# Tuning an antibody Fv against the repressor LldR

The target was the DNA-binding transcriptional repressor LldR from Hyphomicrobiales, possibly a single domain of it: MLIEGEMAYLAAERWAPDDMARLETALANMSREEDELGTVDEDLAFRAAIVAASHNKMGIAVYASKMPSIRIGMNMQRGVYKLLPKSRKPQGLKEHRAILDLIRDRKAAEVRDAIYNHISYFHSDLRRYG

The starting binder was this antibody Fv: VH: EVQLVESGGGLVQPGGSLRLSCAASGYRIRNVQSHWVRQAPGKGLEWVGMIDPFEGTTRFNPNFKDRFTISADTSKNTAYLQMNSLRAEDTAVYYCATAFPSSRLFKYWGQGTLVTVSS VL: DIQMTQSPSSLSASVGDRVTITCKSSQSLYDSSSRLNYLAWYQQKPGKAPKLLIYWASYLQSGVPSRFSGSGSGTDFTLTISSLQPEDFATYYCQQGYDTPWTFGQGTKVEIK

The predicted pose of the binder on its target:
């Protein structure tokens, strides 16, 4: 959670054209049904593209080592998500597009805050149902 | 593999209407912009307009004076160009093309469909 | 609207020649937030759809031969083919994506002698 925010900060500062191409492709491939989040694999691809765009070797390695735990957490999140009323379900694609726009425009502090708020929203709901 | 396939072109009389379709595969049109670009015989490329289904917005080249509209059916992964009050000068090959919001360029193109407006 | 002016409108060259095509915009295409120039180059062969060659003024699209390169910033841009090949017979277009309506240059027809 905190590492993803810091990696997004660095991604906004450091992204190169190939990184932005990967981010756009990951976003374009996300499936949606009525403002639902994409699959776990699609969401992981987007998050991994942000981390790679940070060009922070240590952060990339740490994120890769935590991938199994991150996947488990995302699967739990999807379970809680199904229990929420439709009006309270996350705006996944909207939030991902906003994050991409902030990275593109090199808004490093803003994207870190956006990642933190995005993750904190899900974490708060998980505690409520878990 | 990404593919764009235009259809619906043909011969139409001046003043008539025609709807072009652009069926996409290999990506979700909901997440990107669908654009229409035309090319009159022996002429260059002219941007017609676009739809961004995520934002729910459309934009048009003002040269068309609101005769054209663009829509999308995300469940069919298909974009549409509705052309009304057609004129001889609208005779062209019409391409659909994909732009990613950050790139602002046309990465994928269809094969084009010919529209002929003839009296 | 941003006007895009290409030159020359046509040229003839021999295989192996260095070819240079220029594109000038009526307004700067540089965005200081992203630090990008929103300028693309396309190749179009007769009866075919355009094909992206260069994006963001100077970045080579995947699968495009390295003899193609783009340069320039602001209002003045150049497409270069370092050693012209027979398959490079085509019309080339620049396109700005800075502001709608997105606009193209008039095209440059490259003929191989």
């Amino acid at each position: 959670m905190l590492i993803e925010g810091e990696m997004a900060y660095l991604a906004a500062e450091r992204w190169a054209p190939d990184d932005m191409a990967r981010l756009e492709t990951a976003l374009a491939n996300m499936s949606r049904e009525e403002d639902e989040l994409g699959t776990v694999d699609e969401d992981l691809a987007f998050r991994a593209a942000i981390v790679a765009a940070s060009h922070n070797k240590m952060g990339i390695a740490v994120y890769a080592s935590k991938m199994p735990s991150i996947r488990i957490g995302m699967n739990m999140q999807r379970g809680v998500y199904k229990l929420l009323p439709k009006s309270r379900k996350p705006q996944g694609l909207k939030e991902h597009r906003a994050i991409l726009d902030l990275i593109r425009d090199r808004k490093a502090a803003e994207v870190r805050d956006a990642i933190y708020n995005h993750i904190s929203y899900f974490h708060s709901d998980l505690r409520r149902y878990g | 593999e990404v593919q764009l396939v235009e259809s619906g072109g043909g011969l139409v009389q001046p003043g008539g209407s025609l709807r072009l379709s652009c069926a996409a595969s290999g990506y979700r049109i909901r997440n990107v912009q669908s654009h229409w670009v035309r090319q009159a015989p022996g002429k260059g490329l002219e941007w017609v307009g676009m739809i961004d289904p995520f934002e729910g917005t459309t934009r048009f080249n003002p040269n068309f004076k609101d005769r054209f509209t663009i829509s999308a059916d995300t469940s069919k992964n298909t974009a549409y160009l509705q052309m009304n009050s057609l004129r001889a000068e609208d005779t062209a090959v019409y391409y659909c093309a994909t732009a990613f919001p950050s790139s602002r360029l046309f990465k994928y193109w269809g094969q084009g469909t010919l529209v002929t407006v003839s009296s | 609207d941003i006007q895009m002016t290409q030159s020359p409108s046509s040229l003839s060259a021999s295989v192996g020649d260095r070819v240079t095509i220029t594109c000038k915009s009526s307004q700067s295409l540089y965005d200081s937030s992203s630090r990008l120039n929103y300028l693309a180059w396309y190749q179009q062969k007769p009866g075919k759809a355009p094909k992206l060659l260069i994006y963001w003024a100077s970045y080579l699209q995947s699968g495009v031969p390295s003899r193609f390169s783009g340069s320039g910033s602001g209002t003045d841009f150049t497409l270069t083919i370092s050693s012209l090949q027979p398959e490079d017979f085509a019309t080339y277009y620049c396109q700005q994506g800075y502001d709608t309506p997105w606009t193209f240059g008039q095209g440059t027809k490259v003929e191989i002698k």

Numbering runs sequentially along each chain and follows no antibody scheme. Every structure and effect described here came from computational prediction, and none was measured.

The site was largely helical. The heavy chain covered target Ala28 and Leu93, hydrogen-bonded to target Glu24 and formed salt bridges with target Arg97. The light chain lay against target Trp15, Pro17 and Met20 and reached the loop carrying Asp105 and Arg106.

## 1. Heavy-chain Asn31 to Tyr and Asp52 to Arg

Asn31, in CDR-H1, hydrogen-bonded to the backbone of target Leu27, Ala28 and Met30, while Asp52, in CDR-H2, paired with target Arg97. For this variant, predicted affinity fell far below that of the start.

No reliable pose emerged. Tyrosine probably could not reproduce the small amide's hydrogen bonds, and arginine would face another positive charge, so either could have been responsible.

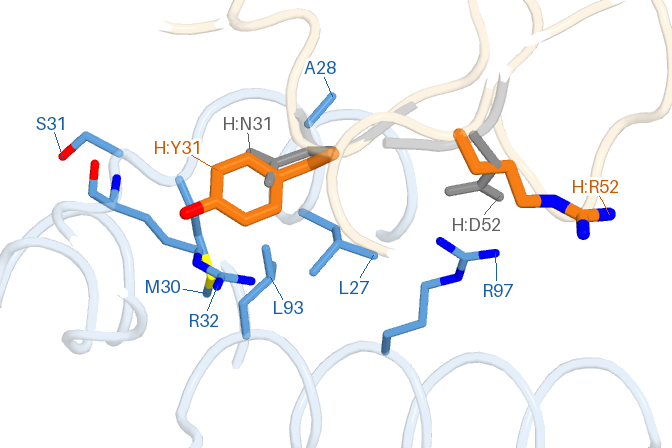
Heavy-chain Asn31 to Tyr and Asp52 to Arg are overlaid on the earlier pose near target Ala28 and Arg97, with old side chains gray, new ones orange and target residues blue. Each close-up shows one of several predicted models, with close polar atoms joined by dashes; the text goes by what most predictions agree on, which may be fewer bonds.

## 2. Heavy-chain Phe54 to Trp and Pro101 to Glu

Phe54, in CDR-H2, rested against target Leu93, Lys94 and Arg97, and Pro101, in CDR-H3, also touched Arg97. Basically, the pair pushed predicted binding upward, and this became the current lead.

Trp54 kept those contacts and reached target Glu36, while Glu101 made a backbone hydrogen bond with target Arg104. A broader ring and an acid near basic residues may both have helped, although neighbouring contacts also shifted.

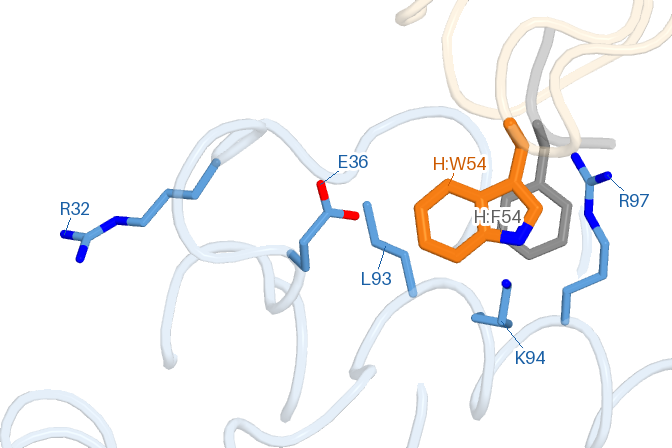
Heavy-chain Phe54 to Trp is shown with target Glu36, Leu93, Lys94 and Arg97.

## 3. Light-chain Arg35 to Trp and Tyr59 to Trp

Arg35, in CDR-L1, lay against target Arg106 despite their like charges, and Tyr59, in CDR-L2, touched target Pro17. With both tryptophans introduced, the predicted verdict was severe impairment, and neither was kept.

The binder could not be placed with confidence, leaving excess bulk as only a guess at the cause.

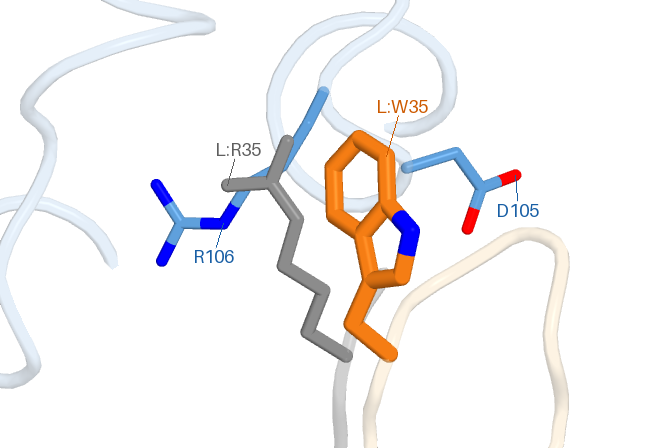
Light-chain Arg35 to Trp is overlaid on the earlier pose beside target Asp105 and Arg106.

## 4. Heavy-chain Arg30 to Lys and light-chain Arg35 to Glu

In the current lead, Arg30 of CDR-H1 touched target Glu33 and formed a salt bridge with Glu36. Arg35 still sat beside target Arg106. Honestly, this mutant looked like a big step backward in the prediction, so the lead stood.

There was no dependable pose to explain why. Conserving one charge and making the other complementary looked harmless on paper, which suggests that charge alone was a poor guide.

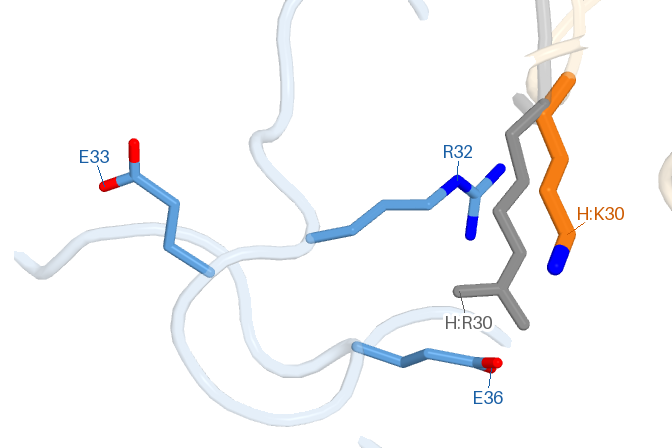
Heavy-chain Arg30 to Lys is shown with target Arg32, Glu33 and Glu36.

## 5. Heavy-chain Asn31 to Phe and light-chain Ser34 to Thr

Asn31 held the target backbone around Ala28. Ser34, in CDR-L1, touched target Arg104 and made a backbone hydrogen bond with Arg106. Introduced into this binder, the pair was a major setback for predicted binding and was dropped.

The pose was uncertain. Phenylalanine's side chain cannot replace the amide's hydrogen bonds, a plausible cause that echoed design 1, though threonine may have contributed.

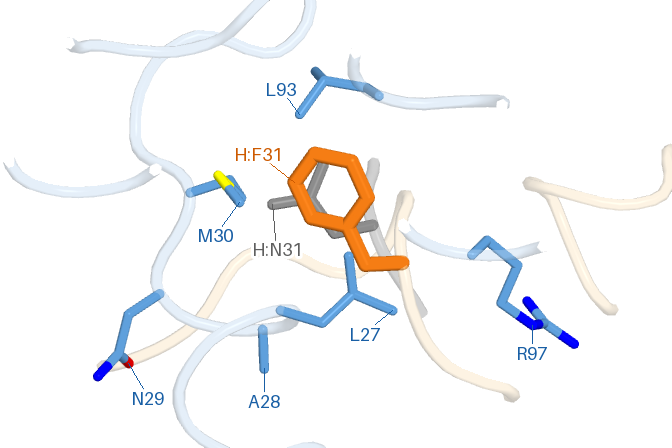
Heavy-chain Asn31 to Phe is shown with target Leu27, Ala28 and Met30.

## 6. Heavy-chain Ser103 to Thr and light-chain Arg35 to Tyr

Ser103, in CDR-H3, hydrogen-bonded to target Glu24 through both backbone and side chain, and Arg35 contacted target Arg106. With these substitutions on the binder, computed affinity decreased sharply, and the lead was unchanged.

No trustworthy pose resulted. Threonine's methyl might have crowded the Glu24 site, but the loss of Arg35, shared with designs 3 and 4, was also a suspect.

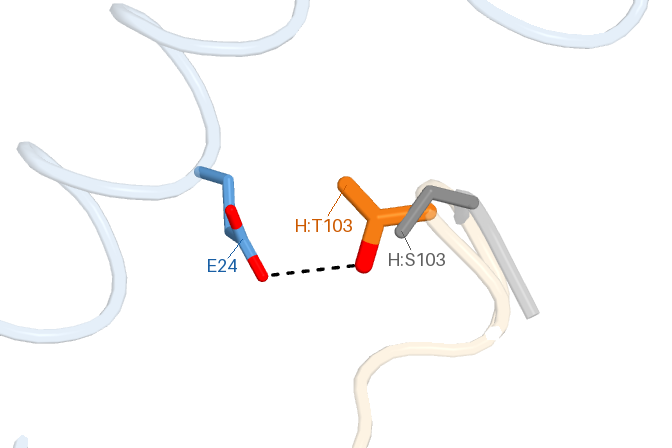
Heavy-chain Ser103 to Thr is shown with target Glu24.

## 7. Heavy-chain Ser102 to Thr and Leu105 to Ile

In CDR-H3, Ser102 hydrogen-bonded with target Glu24 and Arg104 and touched Leu100, whereas Leu105 had no consistent target contact. For this variant, predicted affinity rose, making it the current lead.

Thr102 nestled against target Met20, Glu24, Leu100 and Arg104, with backbone hydrogen bonds to Glu24 and Arg104 and a new hydrogen bond to Asp101. Threonine probably filled more space while keeping a hydroxyl. Ile105 remained off the target, but an indirect contribution was possible.

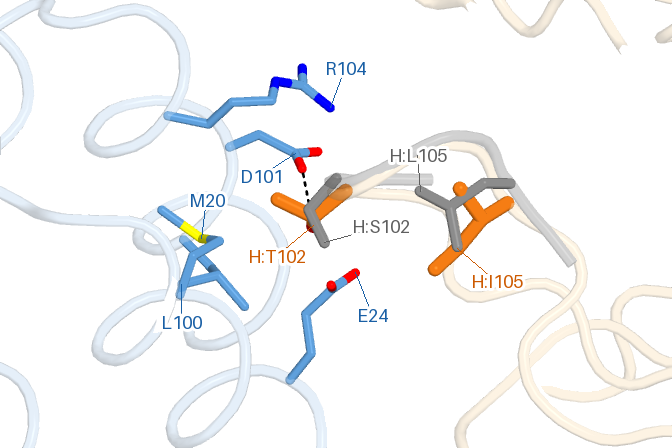
Heavy-chain Ser102 to Thr and Leu105 to Ile are shown with target Met20, Glu24, Leu100, Asp101 and Arg104.

## 8. Heavy-chain Glu101 to Trp and light-chain Tyr38 to Asp

Glu101 now had a salt bridge with target Arg97 and a backbone hydrogen bond with target Arg104. Tyr38, in CDR-L1, leaned on that same Arg104 and hydrogen-bonded to it. Basically, these substitutions pushed modelled binding downward and were not kept.

Trp101 touched target Leu27, Arg97 and Leu100 and hydrogen-bonded to Asp101, while light-chain Asp38 and Asp31 both paired with target Arg104. Those gains apparently did not repay the loss of the Arg97 bridge, the tyrosine packing and a hydrogen bond from light-chain Ser33.

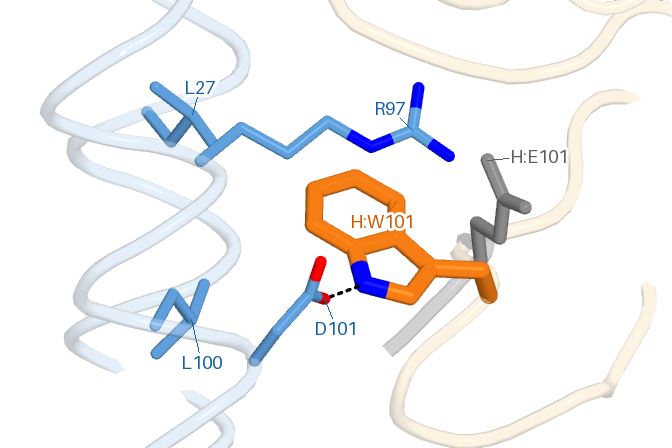
Heavy-chain Glu101 to Trp is shown with target Leu27, Arg97, Leu100 and Asp101.

## 9. Heavy-chain Arg30 to Phe and Val32 to Ile

Arg30 paired with target Glu36 but also sat near target Arg32. Its CDR-H1 neighbour Val32 touched target Ala28. With both substitutions introduced, the predicted verdict was essentially no change, and the lead stayed.

Phe30 rested on target Arg32, and Ile32 still touched Ala28, though heavy-chain Tyr27 no longer did. New packing and less repulsion may have offset the lost salt bridge.

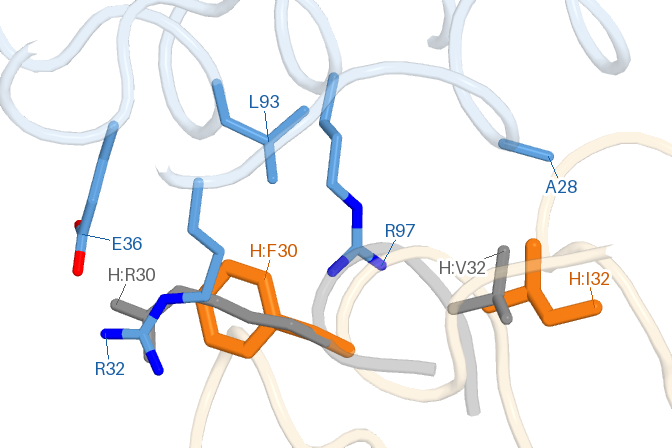
Heavy-chain Arg30 to Phe and Val32 to Ile are shown with target Ala28, Arg32 and Glu36.

## 10. Heavy-chain Arg30 to Asn and light-chain Tyr38 to Asp

Arg30 again bridged to target Glu36, and Tyr38 held target Arg104. Honestly, the mutant looked like a large step backward in predicted binding, and it was discarded.

No pose was convincing. Asp38 had also appeared in design 8, hinting that the tyrosine mattered. Asn30 may have added to the damage, offering neither arginine's charge nor phenylalanine's surface.

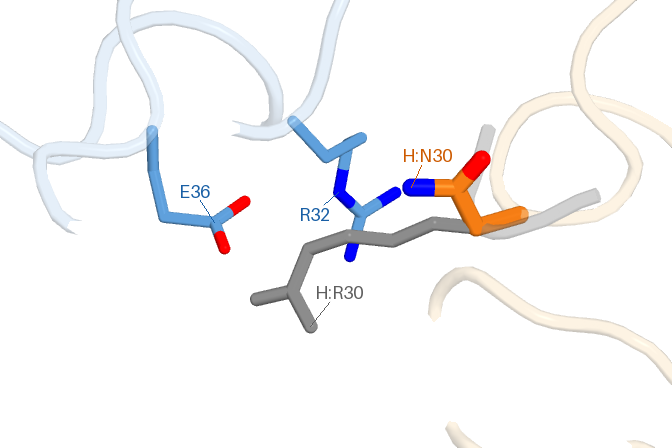
Heavy-chain Arg30 to Asn is shown with target Arg32 and Glu36.

## 11. Heavy-chain Glu55 to Asp and Arg104 to Lys

Glu55, in CDR-H2, no longer had a stable target contact, and heavy-chain Arg104, in CDR-H3, sat near the target's own Arg104. Introduced into this binder, the pair improved predicted binding and gave the new current lead.

Asp55 made no lasting contact, and Lys104 still faced a like charge, so their own contacts did not explain the gain. Elsewhere, heavy-chain Asn31 gained a hydrogen bond to target Arg32, and light-chain Arg35 regained its packing against target Arg106.

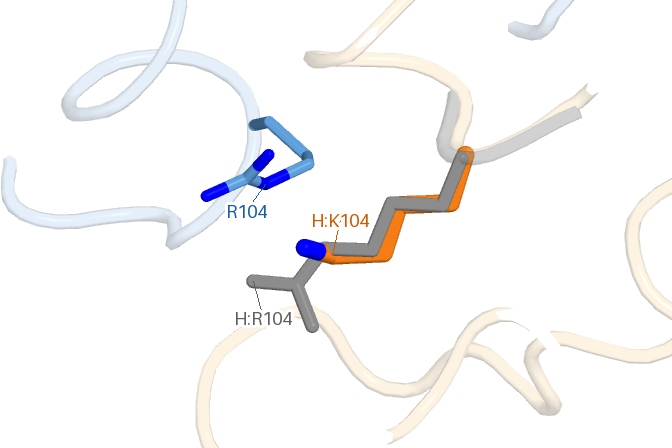
Heavy-chain Arg104 to Lys is shown with target Arg104.

## 12. Heavy-chain Ser34 to Thr and Lys107 to Arg

Neither Ser34, in CDR-H1, nor Lys107, in CDR-H3, consistently touched the target. With these substitutions on the binder, computed affinity decreased, and the lead was retained.

Thr34 stayed off the target, and Arg107 only grazed target Glu24. Heavy-chain Asn31, Phe100 and Glu101 lost contacts with target Arg32, Thr25 and Glu24, respectively, suggesting that the loops had shifted.

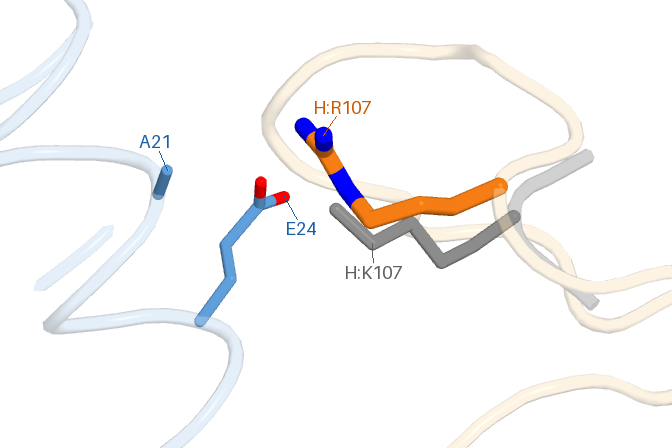
Heavy-chain Lys107 to Arg is shown with target Ala21 and Glu24.

## 13. Heavy-chain Glu101 to Gly and Thr102 to Ser

In this lead, Glu101 made a backbone hydrogen bond with target Glu24, and Thr102 sat among target Met20, Glu24, Leu100, Asp101 and Arg104. For this variant, predicted affinity fell steeply, so neither substitution was kept.

Gly101 merely brushed target Arg104, while Ser102 kept target Glu24 and Arg104 but lost the rest. Serine had served in earlier leads, so glycine's flexibility may have compounded the lost packing.

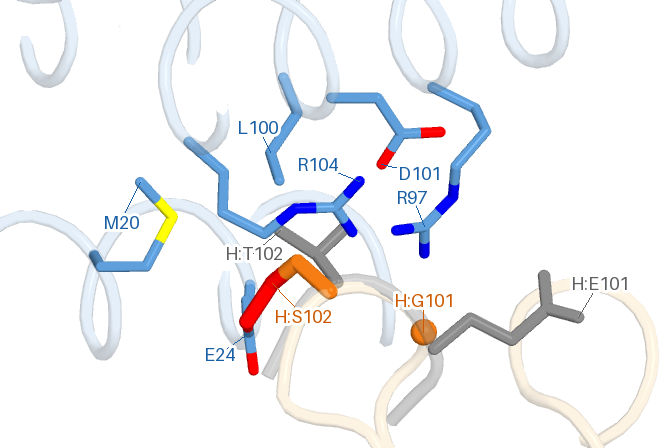
Heavy-chain Glu101 to Gly and Thr102 to Ser are shown with target Met20, Glu24, Leu100, Asp101 and Arg104.

## 14. Heavy-chain Phe100 to His and light-chain Ser34 to Tyr

Phe100, in CDR-H3, covered target Glu24, Thr25 and Ala28, while Ser34 contacted target Arg104 and Arg106. Basically, the pair pushed predicted binding far downward, leaving the lead in place.

The pose could not be trusted. Histidine may have been too polar for that helix face, or tyrosine too large for serine's place.

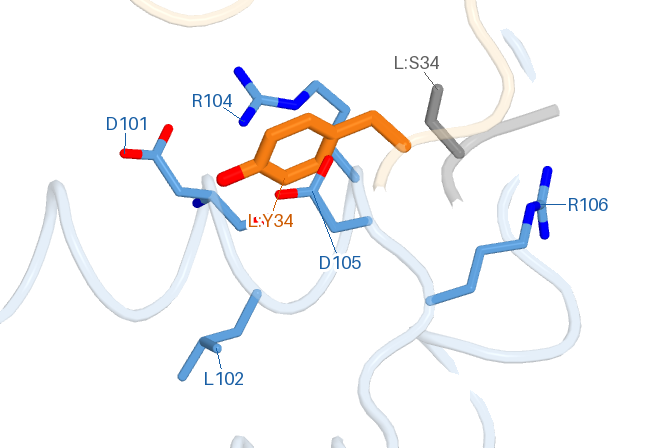
Light-chain Ser34 to Tyr is overlaid on the earlier pose near target Arg104, Asp105 and Arg106.

## What the predictions favored

Design 11 was the best overall, with predicted binding far better than the start and a moderately confident interface. It carried heavy-chain Trp54, Asp55, Glu101, Thr102, Lys104 and Ile105: VH: EVQLVESGGGLVQPGGSLRLSCAASGYRIRNVQSHWVRQAPGKGLEWVGMIDPWDGTTRFNPNFKDRFTISADTSKNTAYLQMNSLRAEDTAVYYCATAFETSKIFKYWGQGTLVTVSS VL: DIQMTQSPSSLSASVGDRVTITCKSSQSLYDSSSRLNYLAWYQQKPGKAPKLLIYWASYLQSGVPSRFSGSGSGTDFTLTISSLQPEDFATYYCQQGYDTPWTFGQGTKVEIK

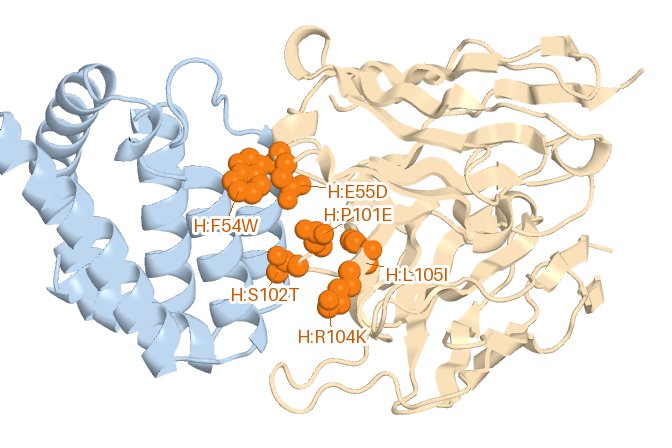
The final complex is shown with the target pale blue, the binder pale orange and side chains that differ from the start as orange spheres.

Substitutions always came in pairs, so preferences at single positions remain inferences. On the heavy chain, the predictions favored a small amide at 31 for the target backbone, an acid at 52 for target Arg97, and aromatics at 54 and 100 against the helices. Threonine at 102 combined packing with hydrogen bonding, and serine at 103 held target Glu24. On the light chain, they favored keeping Ser34, Arg35 and Tyr38 around target Arg104 and Arg106, with light-chain Trp56 and Tyr59 covering the patch around target Pro17.

The predictions argued against aromatics at heavy-chain 31, a positive charge at 52, glycine or tryptophan at 101, and replacing light-chain Arg35 or Tyr38, even with a complementary charge. Conservative substitutions with little direct contact also deserved care, since they moved predicted binding in both directions.